# Swapping side chains on a minibinder for a bacterial thioredoxin

The target was thiol reductase thioredoxin from Flavobacteriales.

Target sequence: MSKFGQLIDGTNPLLLVFYNEVDKVSSSMHPILKDVAATMGDSAKVIKINVDKNLKLAEALRVKALPTLMIYKDGEMLWRQSGEQDANTLVGLIKDHVA

Starting binder: GLSERELRERAREIVREYQDELFEIVAEVFGEREGEDAIEELIRDLRRFIRRNLGDYARRLRREILRVFLRRFRFLFNRSEKRELRERIDEIVD

Here is the predicted structure of the unmutated complex.
């Protein structure tokens, strides 16, 4: 079982965000993700994955555009979408998929 | 022959043994293709891998190996993709 497999098997939701440092849109997500993490507290995890350091995983997950965001819980991909999202939208999505 | 329990256990061992190669197949297909054709190509490439690397004995396990693959790699697929993969795998005749 890979470290990624362990990360996504948690009982609390995980917001996973693929980015790279060259793409300004994906890196502009950093303050938004900080706000999501602060809002959710211990109720969710927010993890950023650098595509350039994780090329094979990004390929297997069909990450074609950045940012690409995913919600996981209990090892299952519950939602994914490419493109920028605001903090309120992400908090709502996380809460909707928790139930 | 082997019981269903023994076949399933053997399929689990095979998927564990070849997990890196299986992951590379998924990455290669999805790196080159998108949409519905990618699922079909993935099944085709996985079947080719099984045929070429696991011999005649493993061909009897084809469907079970792919079922175990789907469960072990489920985190790579959304609900719709998992449903389609399961349907195509269940259609395979051993």
């Amino acid at each position: 079982m890979s470290k990624f497999g362990q990360l996504i098997d948690g009982t609390n939701p995980l917001l996973l965000v693929f980015y790279n440092e060259v793409d300004k849109v994906s890196s502009s997500m950093h303050p938004i993700l900080k706000d999501v993490a602060a809002t959710m507290g211990d109720s969710a995890k927010v993890i950023k994955i650098n595509v350039d350091k994780n090329l094979k995983l990004a390929e297997a997950l069909r990450v074609k555009a950045l940012p690409t965001l995913m919600i996981y819980k209990d090892g299952e991909m519950l939602w994914r979408q490419s493109g920028e999202q605001d903090a309120n939208t992400l908090v709502g999505l996380i809460k909707d998929h928790v139930a | 022959g082997l019981s269903e329990r023994e076949l399933r256990e053997r399929a689990r061992e095979i998927v564990r043994e070849y997990q890196d190669e299986l992951f590379e197949i998924v990455a290669e297909v999805f790196g080159e293709r998108e949409g519905e054709d990618a699922i079909e190509e993935l099944i085709r490439d996985l079947r080719r891998f099984i045929r070429r690397n696991l011999g005649d004995y493993a061909r009897r396990l084809r469907r079970e190996i792919l079922r175990v693959f789907l469960r072990r790699f489920r985190f790579l697929f959304n609900r719709s993709e998992k449903r389609e993969l399961r349907e195509r795998i269940d259609e395979i005749v051993d």

All structures and binding effects here were computed, and none has been tested in the lab.

## Step 1: Positions 30 and 72

The first swaps changed binder phenylalanine 30 to methionine and arginine 72 to glutamine. Phe30 had touched target Arg62 and Lys64, while Arg72 had no steady partner. Predicted binding improved, and both swaps were kept.

In a shifted pose, Gln72 met target Ile8 and made a backbone hydrogen bond with target Tyr72, while Met30 retained only Arg62. Binder Arg12 and Arg16 gained salt bridges to target Asp9. These additions may have outweighed packing lost elsewhere.

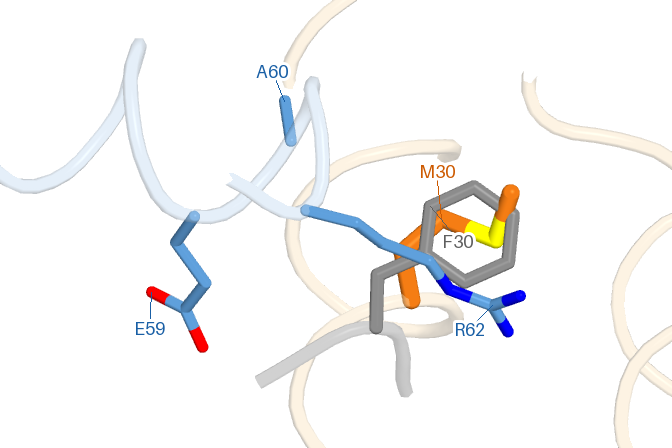
Phenylalanine 30 (gray) to methionine (orange), beside target Glu59, Ala60 and Arg62 (blue). The close-ups each come from a single predicted structure, whose polar contacts are dashed; the text follows the consensus of the predictions, so the two can differ.

## Step 2: Positions 12 and 76

Next came arginine 12 to glutamate and leucine 76 to alanine. Arg12 had paired with target Asp9, and Leu76 had nestled among target Leu61, Arg62, Met77 and Arg80. The variant scored far below the best design so far.

No reliable pose emerged. Glutamate may have repelled Asp9, though the two swaps' effects could not be separated.

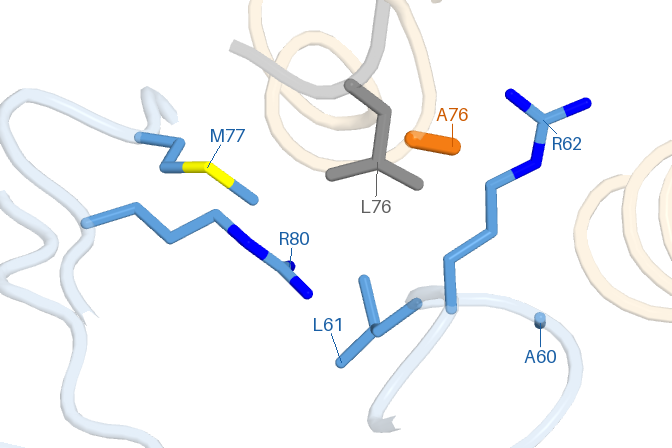
Leucine 76 to alanine, overlaid on the earlier pose near target Leu61, Arg62, Met77 and Arg80.

## Step 3: Positions 12, 23 and 24

The binder's first helix took three swaps: arginine 12 to glutamate, phenylalanine 23 to aspartate and glutamate 24 to leucine. Arg12 and Glu24 had paired with target Asp9 and Lys56, respectively, and Phe23 had covered target Phe4, Leu57 and Ala60. Predicted binding was much weaker.

The binder could not be placed confidently, plausibly because the swaps removed salt bridges and set a charge against a hydrophobic patch.

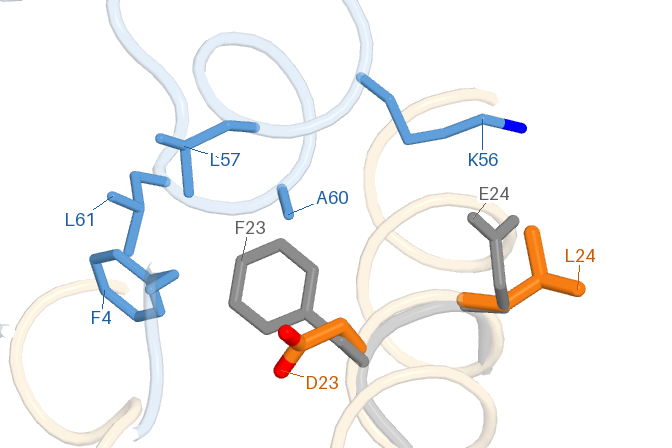
Phenylalanine 23 to aspartate and glutamate 24 to leucine, overlaid on the earlier pose near target Phe4, Lys56 and Leu57.

## Step 4: Positions 30 and 57

This step returned methionine 30 to phenylalanine and changed tyrosine 57 to proline. Met30 had leaned on target Arg62, while Tyr57 sat in a loop without lasting target contact. Predicted binding was stronger, making this the best design so far.

Phe30 still touched Arg62, which now also paired with binder Glu81. Binder Val26 and Phe73 settled against target Ala60. Pro57 found no partner but may have stiffened its loop, so either swap could have helped.

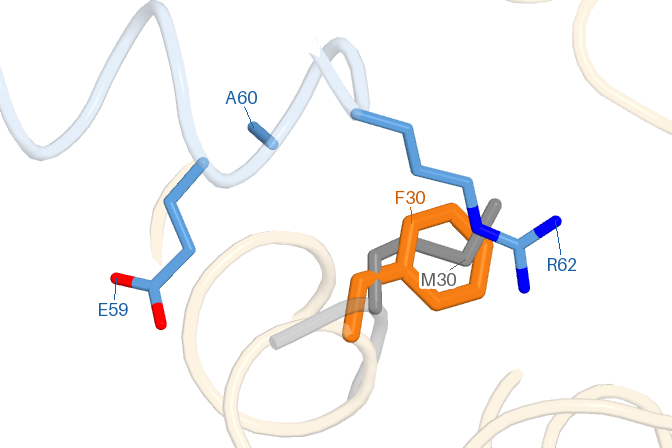
Methionine 30 to phenylalanine, beside target Glu59, Ala60 and Arg62.

## Step 5: Positions 26 and 76

The swaps were valine 26 to isoleucine, against target Ala60, and leucine 76 to glutamate, among target Leu61, Arg62, Met77 and Arg80. The pair ranked far worse.

The pose was uncertain. Despite the nearby arginines, burying a carboxylate beside Leu61 and Met77 may have been costly, or isoleucine may have crowded Ala60.

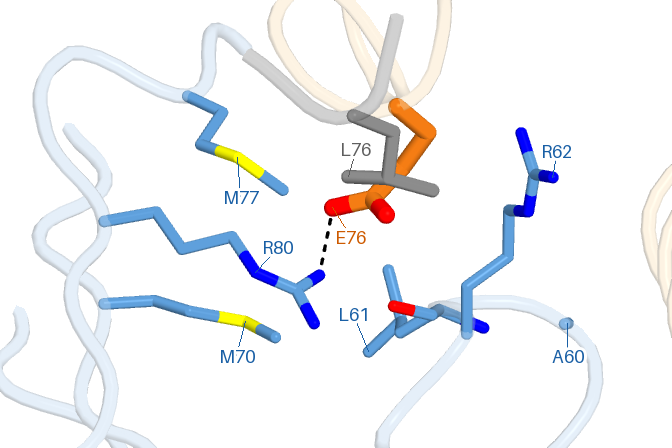
Leucine 76 to glutamate, near target Leu61, Arg62, Met77 and Arg80.

## Step 6: Positions 74 and 81

Arginine 74 to lysine and glutamate 81 to aspartate altered the binder's salt-bridge partners for target Glu76 and Arg62, respectively. Predicted binding was reduced.

Lys74 preserved its bridge, but Asp81 lost steady contact. Being one carbon shorter, aspartate probably could not reach Arg62.

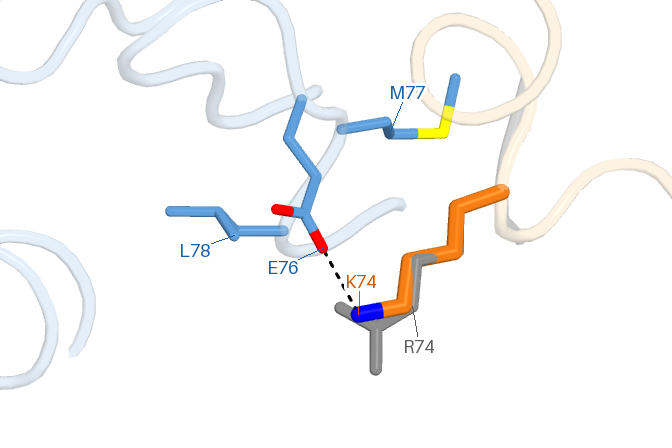
Arginine 74 to lysine, near target Glu76, Met77 and Leu78.

## Step 7: Positions 24, 27 and 75

This step combined glutamate 24 to proline, alanine 27 to glycine and phenylalanine 75 to tyrosine. Glu24 and Ala27 had touched target Lys56, with Ala27 also meeting target Ala60. Phe75 had lain along the target strand from Met77 to Trp79. The trio was predicted to diminish binding sharply.

With no dependable pose, contacts offered no explanation. Proline and glycine both tend to destabilize helices and may have disrupted the binder's first one.

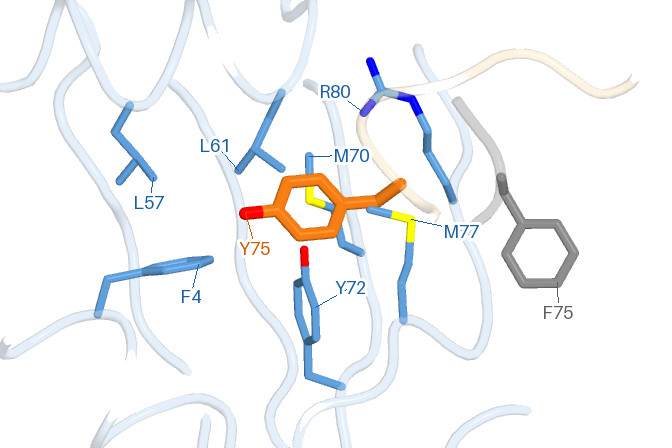
Phenylalanine 75 to tyrosine, overlaid on the earlier pose near target Phe4, Leu61 and Met77.

## Step 8: Positions 71, 73 and 74

Around the end of the third helix came arginine 71 to threonine, phenylalanine 73 to leucine and arginine 74 to histidine. Both arginines had contacted target Glu76, and Phe73 had rested on target Ala60 and Leu61. The result ranked far worse.

Thr71 kept a backbone hydrogen bond to target Met77, but Leu73 and His74 only grazed the surface. Looser packing and the lost Glu76 salt bridge probably both mattered.

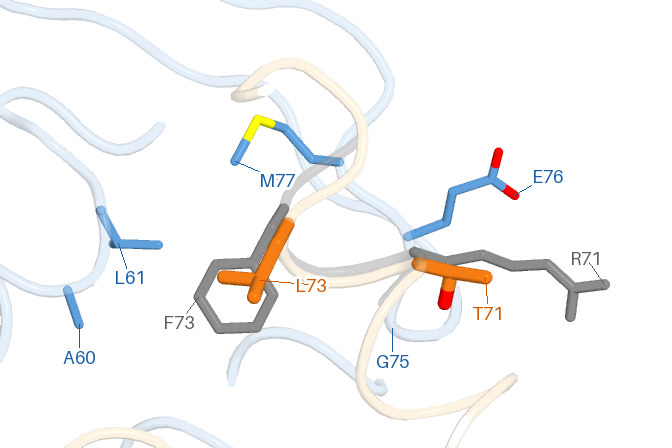
Arginine 71 to threonine and phenylalanine 73 to leucine, near target Ala60, Leu61, Glu76 and Met77.

## Step 9: Positions 16 and 31

Arginine 16 to aspartate came with glycine 31 to alanine. Arg16 had paired with target Asp9, while Gly31 had brushed target Glu59. Predicted binding was greatly reduced.

Ala31 still brushed Glu59, but the pose moved and neither Asp16 nor binder Arg12 bridged to Asp9. The charge reversal was the likelier cause.

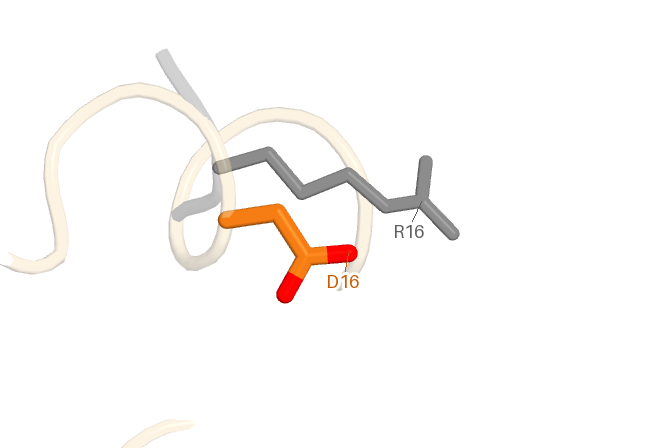
Arginine 16 to aspartate, with the old binder overlaid on the new pose.

## Step 10: Positions 19, 23 and 76

The swaps were glutamine 19 to glutamate, phenylalanine 23 to leucine and leucine 76 to alanine. Gln19 had touched target Gly5, Phe23 had covered target Phe4, Leu57 and Ala60, and Leu76 had sat among target Leu61, Arg62, Met77 and Arg80. Together they were predicted to boost binding, and all were carried forward.

Glu19 added target Ser2, Leu23 held Phe4 and Leu57, and Ala76 made a backbone hydrogen bond with Arg62. Binder Phe75 now reached Arg80, perhaps using vacated space. Alanine's acceptability here suggested that the position 12 swap had driven step 2's loss.

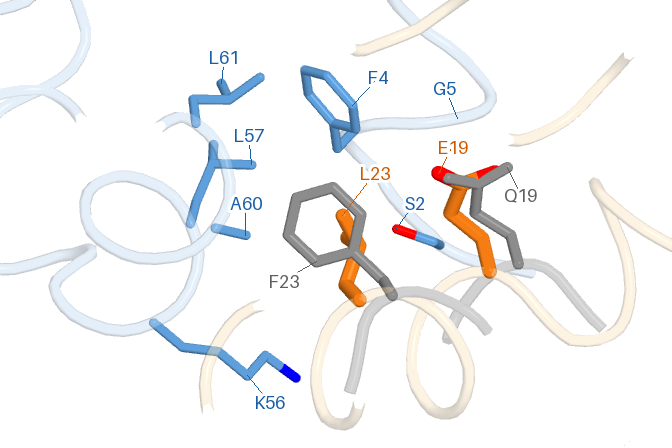
Phenylalanine 23 to leucine and glutamine 19 to glutamate, near target Ser2, Phe4, Gly5 and Leu57.

## Step 11: Positions 16, 24 and 34

Next were arginine 16 to lysine, glutamate 24 to tyrosine and glutamate 34 to lysine. Arg16 had engaged target Met1 and Asp9, Glu24 had touched target Lys56, and Glu34 had skimmed target Arg62. This scored below the best design so far.

Lys16 and Tyr24 kept those partners, while Lys34 had none. Such small contact changes did not clearly explain the decline.

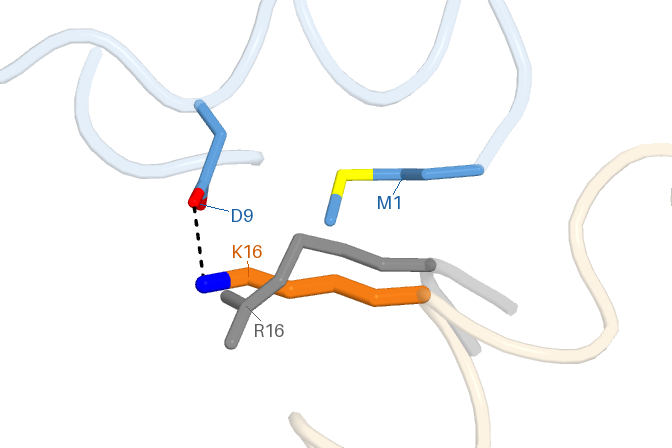
Arginine 16 to lysine, beside target Met1 and Asp9.

## Step 12: Positions 58 and 75

Two loop swaps followed: alanine 58 to serine and phenylalanine 75 to tryptophan. Ala58 had lacked a steady partner, whereas Phe75 had lined the target strand from Met77 to Arg80. Predicted binding was far weaker.

Ser58 stayed unengaged, and Trp75 left the strand for target Phe4, Ile8, Leu57, Ala60 and Leu61. The binder shifted, and its Arg16 lost target Met1 and Asp9, possibly the price of accommodating the larger ring.

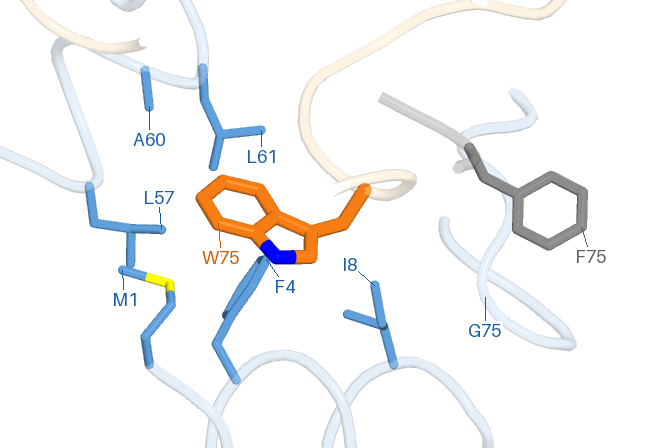
Phenylalanine 75 to tryptophan near target Phe4, Ile8 and Leu57, with the old binder overlaid on the new pose.

## Step 13: Positions 23, 24 and 73

This variant carried leucine 23 to alanine, glutamate 24 to isoleucine and phenylalanine 73 to tyrosine. Leu23 had contacted target Phe4 and Leu57, Glu24 target Lys56, and Phe73 target Ala60 and Leu61. It ranked much worse.

No convincing pose was found. Alanine may have left a gap, and tyrosine's hydroxyl may have suited the nonpolar surface poorly.

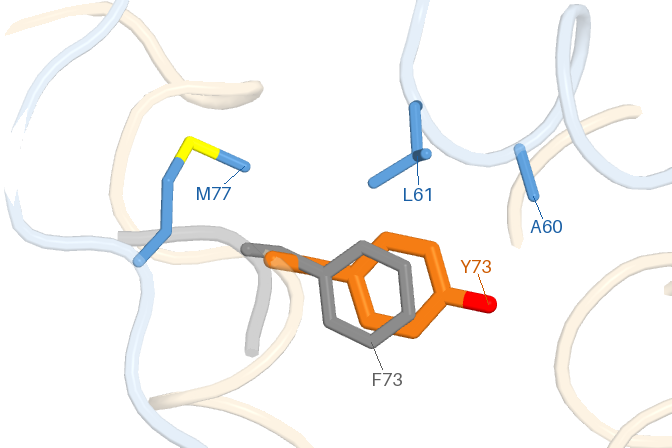
Phenylalanine 73 to tyrosine, near target Ala60, Leu61 and Met77.

## Step 14: Positions 19, 73 and 74

Glutamate 19 to serine joined phenylalanine 73 to asparagine and arginine 74 to lysine. Glu19 had touched target Ser2 and Gly5, Phe73 target Ala60 and Leu61, and Arg74 target Glu76. Predicted binding was sharply reduced.

Lys74 maintained the salt bridge, but Ser19 and Asn73 made only glancing contacts, and binder Leu23 lost target Leu57. The smaller polar side chains probably left the interface underpacked.

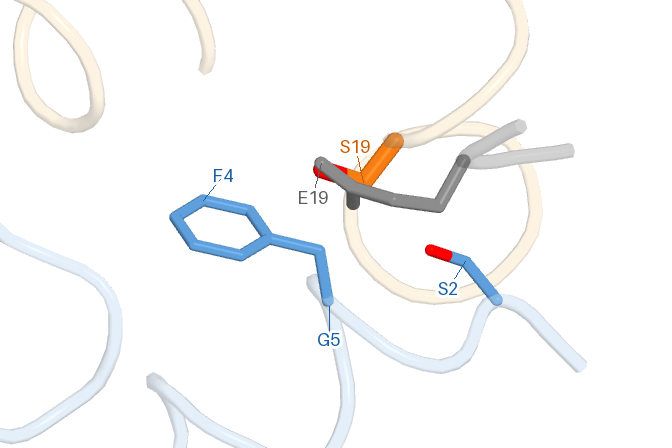
Glutamate 19 to serine, beside target Ser2, Phe4 and Gly5.

## Step 15: Positions 28 and 75

Here glutamate 28 to aspartate accompanied phenylalanine 75 to tryptophan. Glu28 had made no lasting contact, and Phe75 had followed the target's Met77 strand. The pair scored below the best design so far.

Asp28 bridged to target Lys56 but sat near the like charge of target Glu59. Trp75 again moved to the target's Phe4 patch, and binder Leu23 lost target Leu57, suggesting competition for that surface.

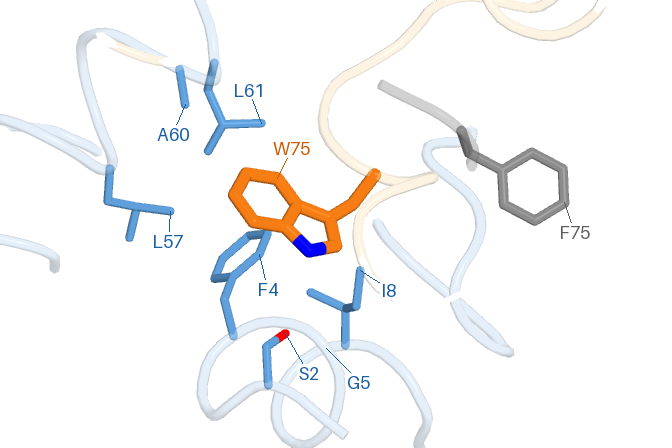
Phenylalanine 75 to tryptophan near target Phe4, Leu57 and Leu61, with the old binder overlaid on the new pose.

## Step 16: Positions 75 and 82

Phenylalanine 75 to tryptophan was paired with lysine 82 to arginine. Phe75 had lain on the same target strand, while Lys82, in the fourth helix, had no steady partner. Predicted binding was much weaker.

Arg82 paired with target Glu76, but Trp75 relocated again and the shifted binder lost the bridge from its Arg16 to target Asp9. Although never tested alone, tryptophan was the likely common cause in all three of its variants.

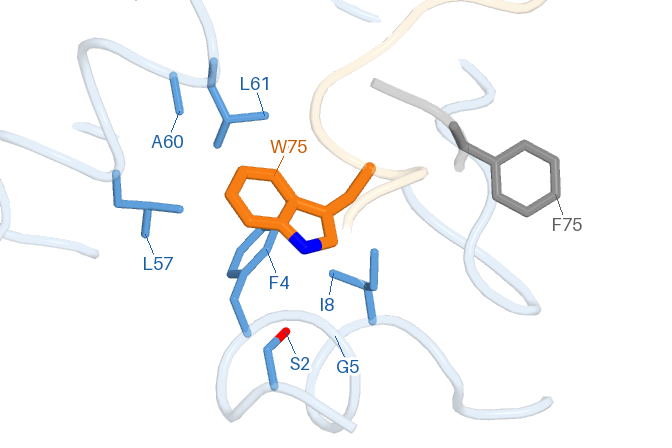
Phenylalanine 75 to tryptophan near target Phe4, Ile8 and Ala60, with the old binder overlaid on the new pose.

## What this target wants from a binder

The best design overall came from step 10 and ranked far better than the start. It carried Glu19, Leu23, Pro57, Gln72 and Ala76.

Final binder: GLSERELRERAREIVREYEDELLEIVAEVFGEREGEDAIEELIRDLRRFIRRNLGDPARRLRREILRVFLRQFRFAFNRSEKRELRERIDEIVD

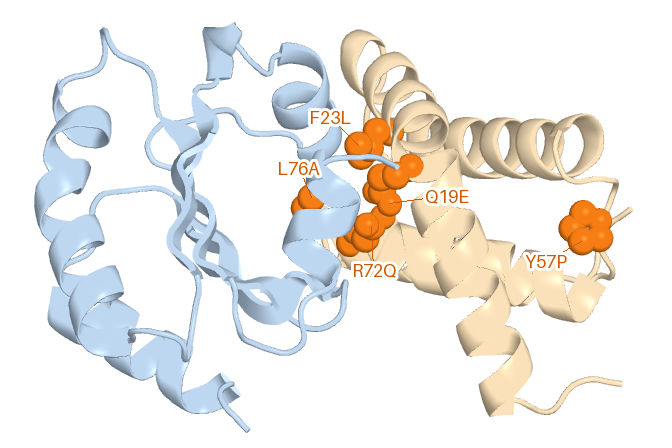
The final complex, with the target pale blue, the binder pale orange and side chains that differ from the start as orange spheres.

The predictions favored a hydrophobic center: binder Leu23 on target Phe4 and Leu57, binder Phe73 on target Ala60 and Leu61, and binder Phe75 along the target strand from Met77 to Arg80. Binder Val26, Ala27 and Phe30 extended the packing around target Ala60 and Arg62.

Around that center, they favored long side chains of complementary charge: binder Arg12 and Arg16 for target Asp9, binder Arg71 and Arg74 for target Glu76, and binder Glu81 for target Arg62. Binder Glu19 fitted against target Ser2 and Gly5, while binder Gln72 and Ala76 contributed backbone hydrogen bonds.

They argued against acids at binder positions 12, 16, 23 and 76, helix breakers at 24 and 27, replacing Phe73, enlarging Phe75 and shortening Glu81. Because every step combined swaps, each of these preferences remained an inference.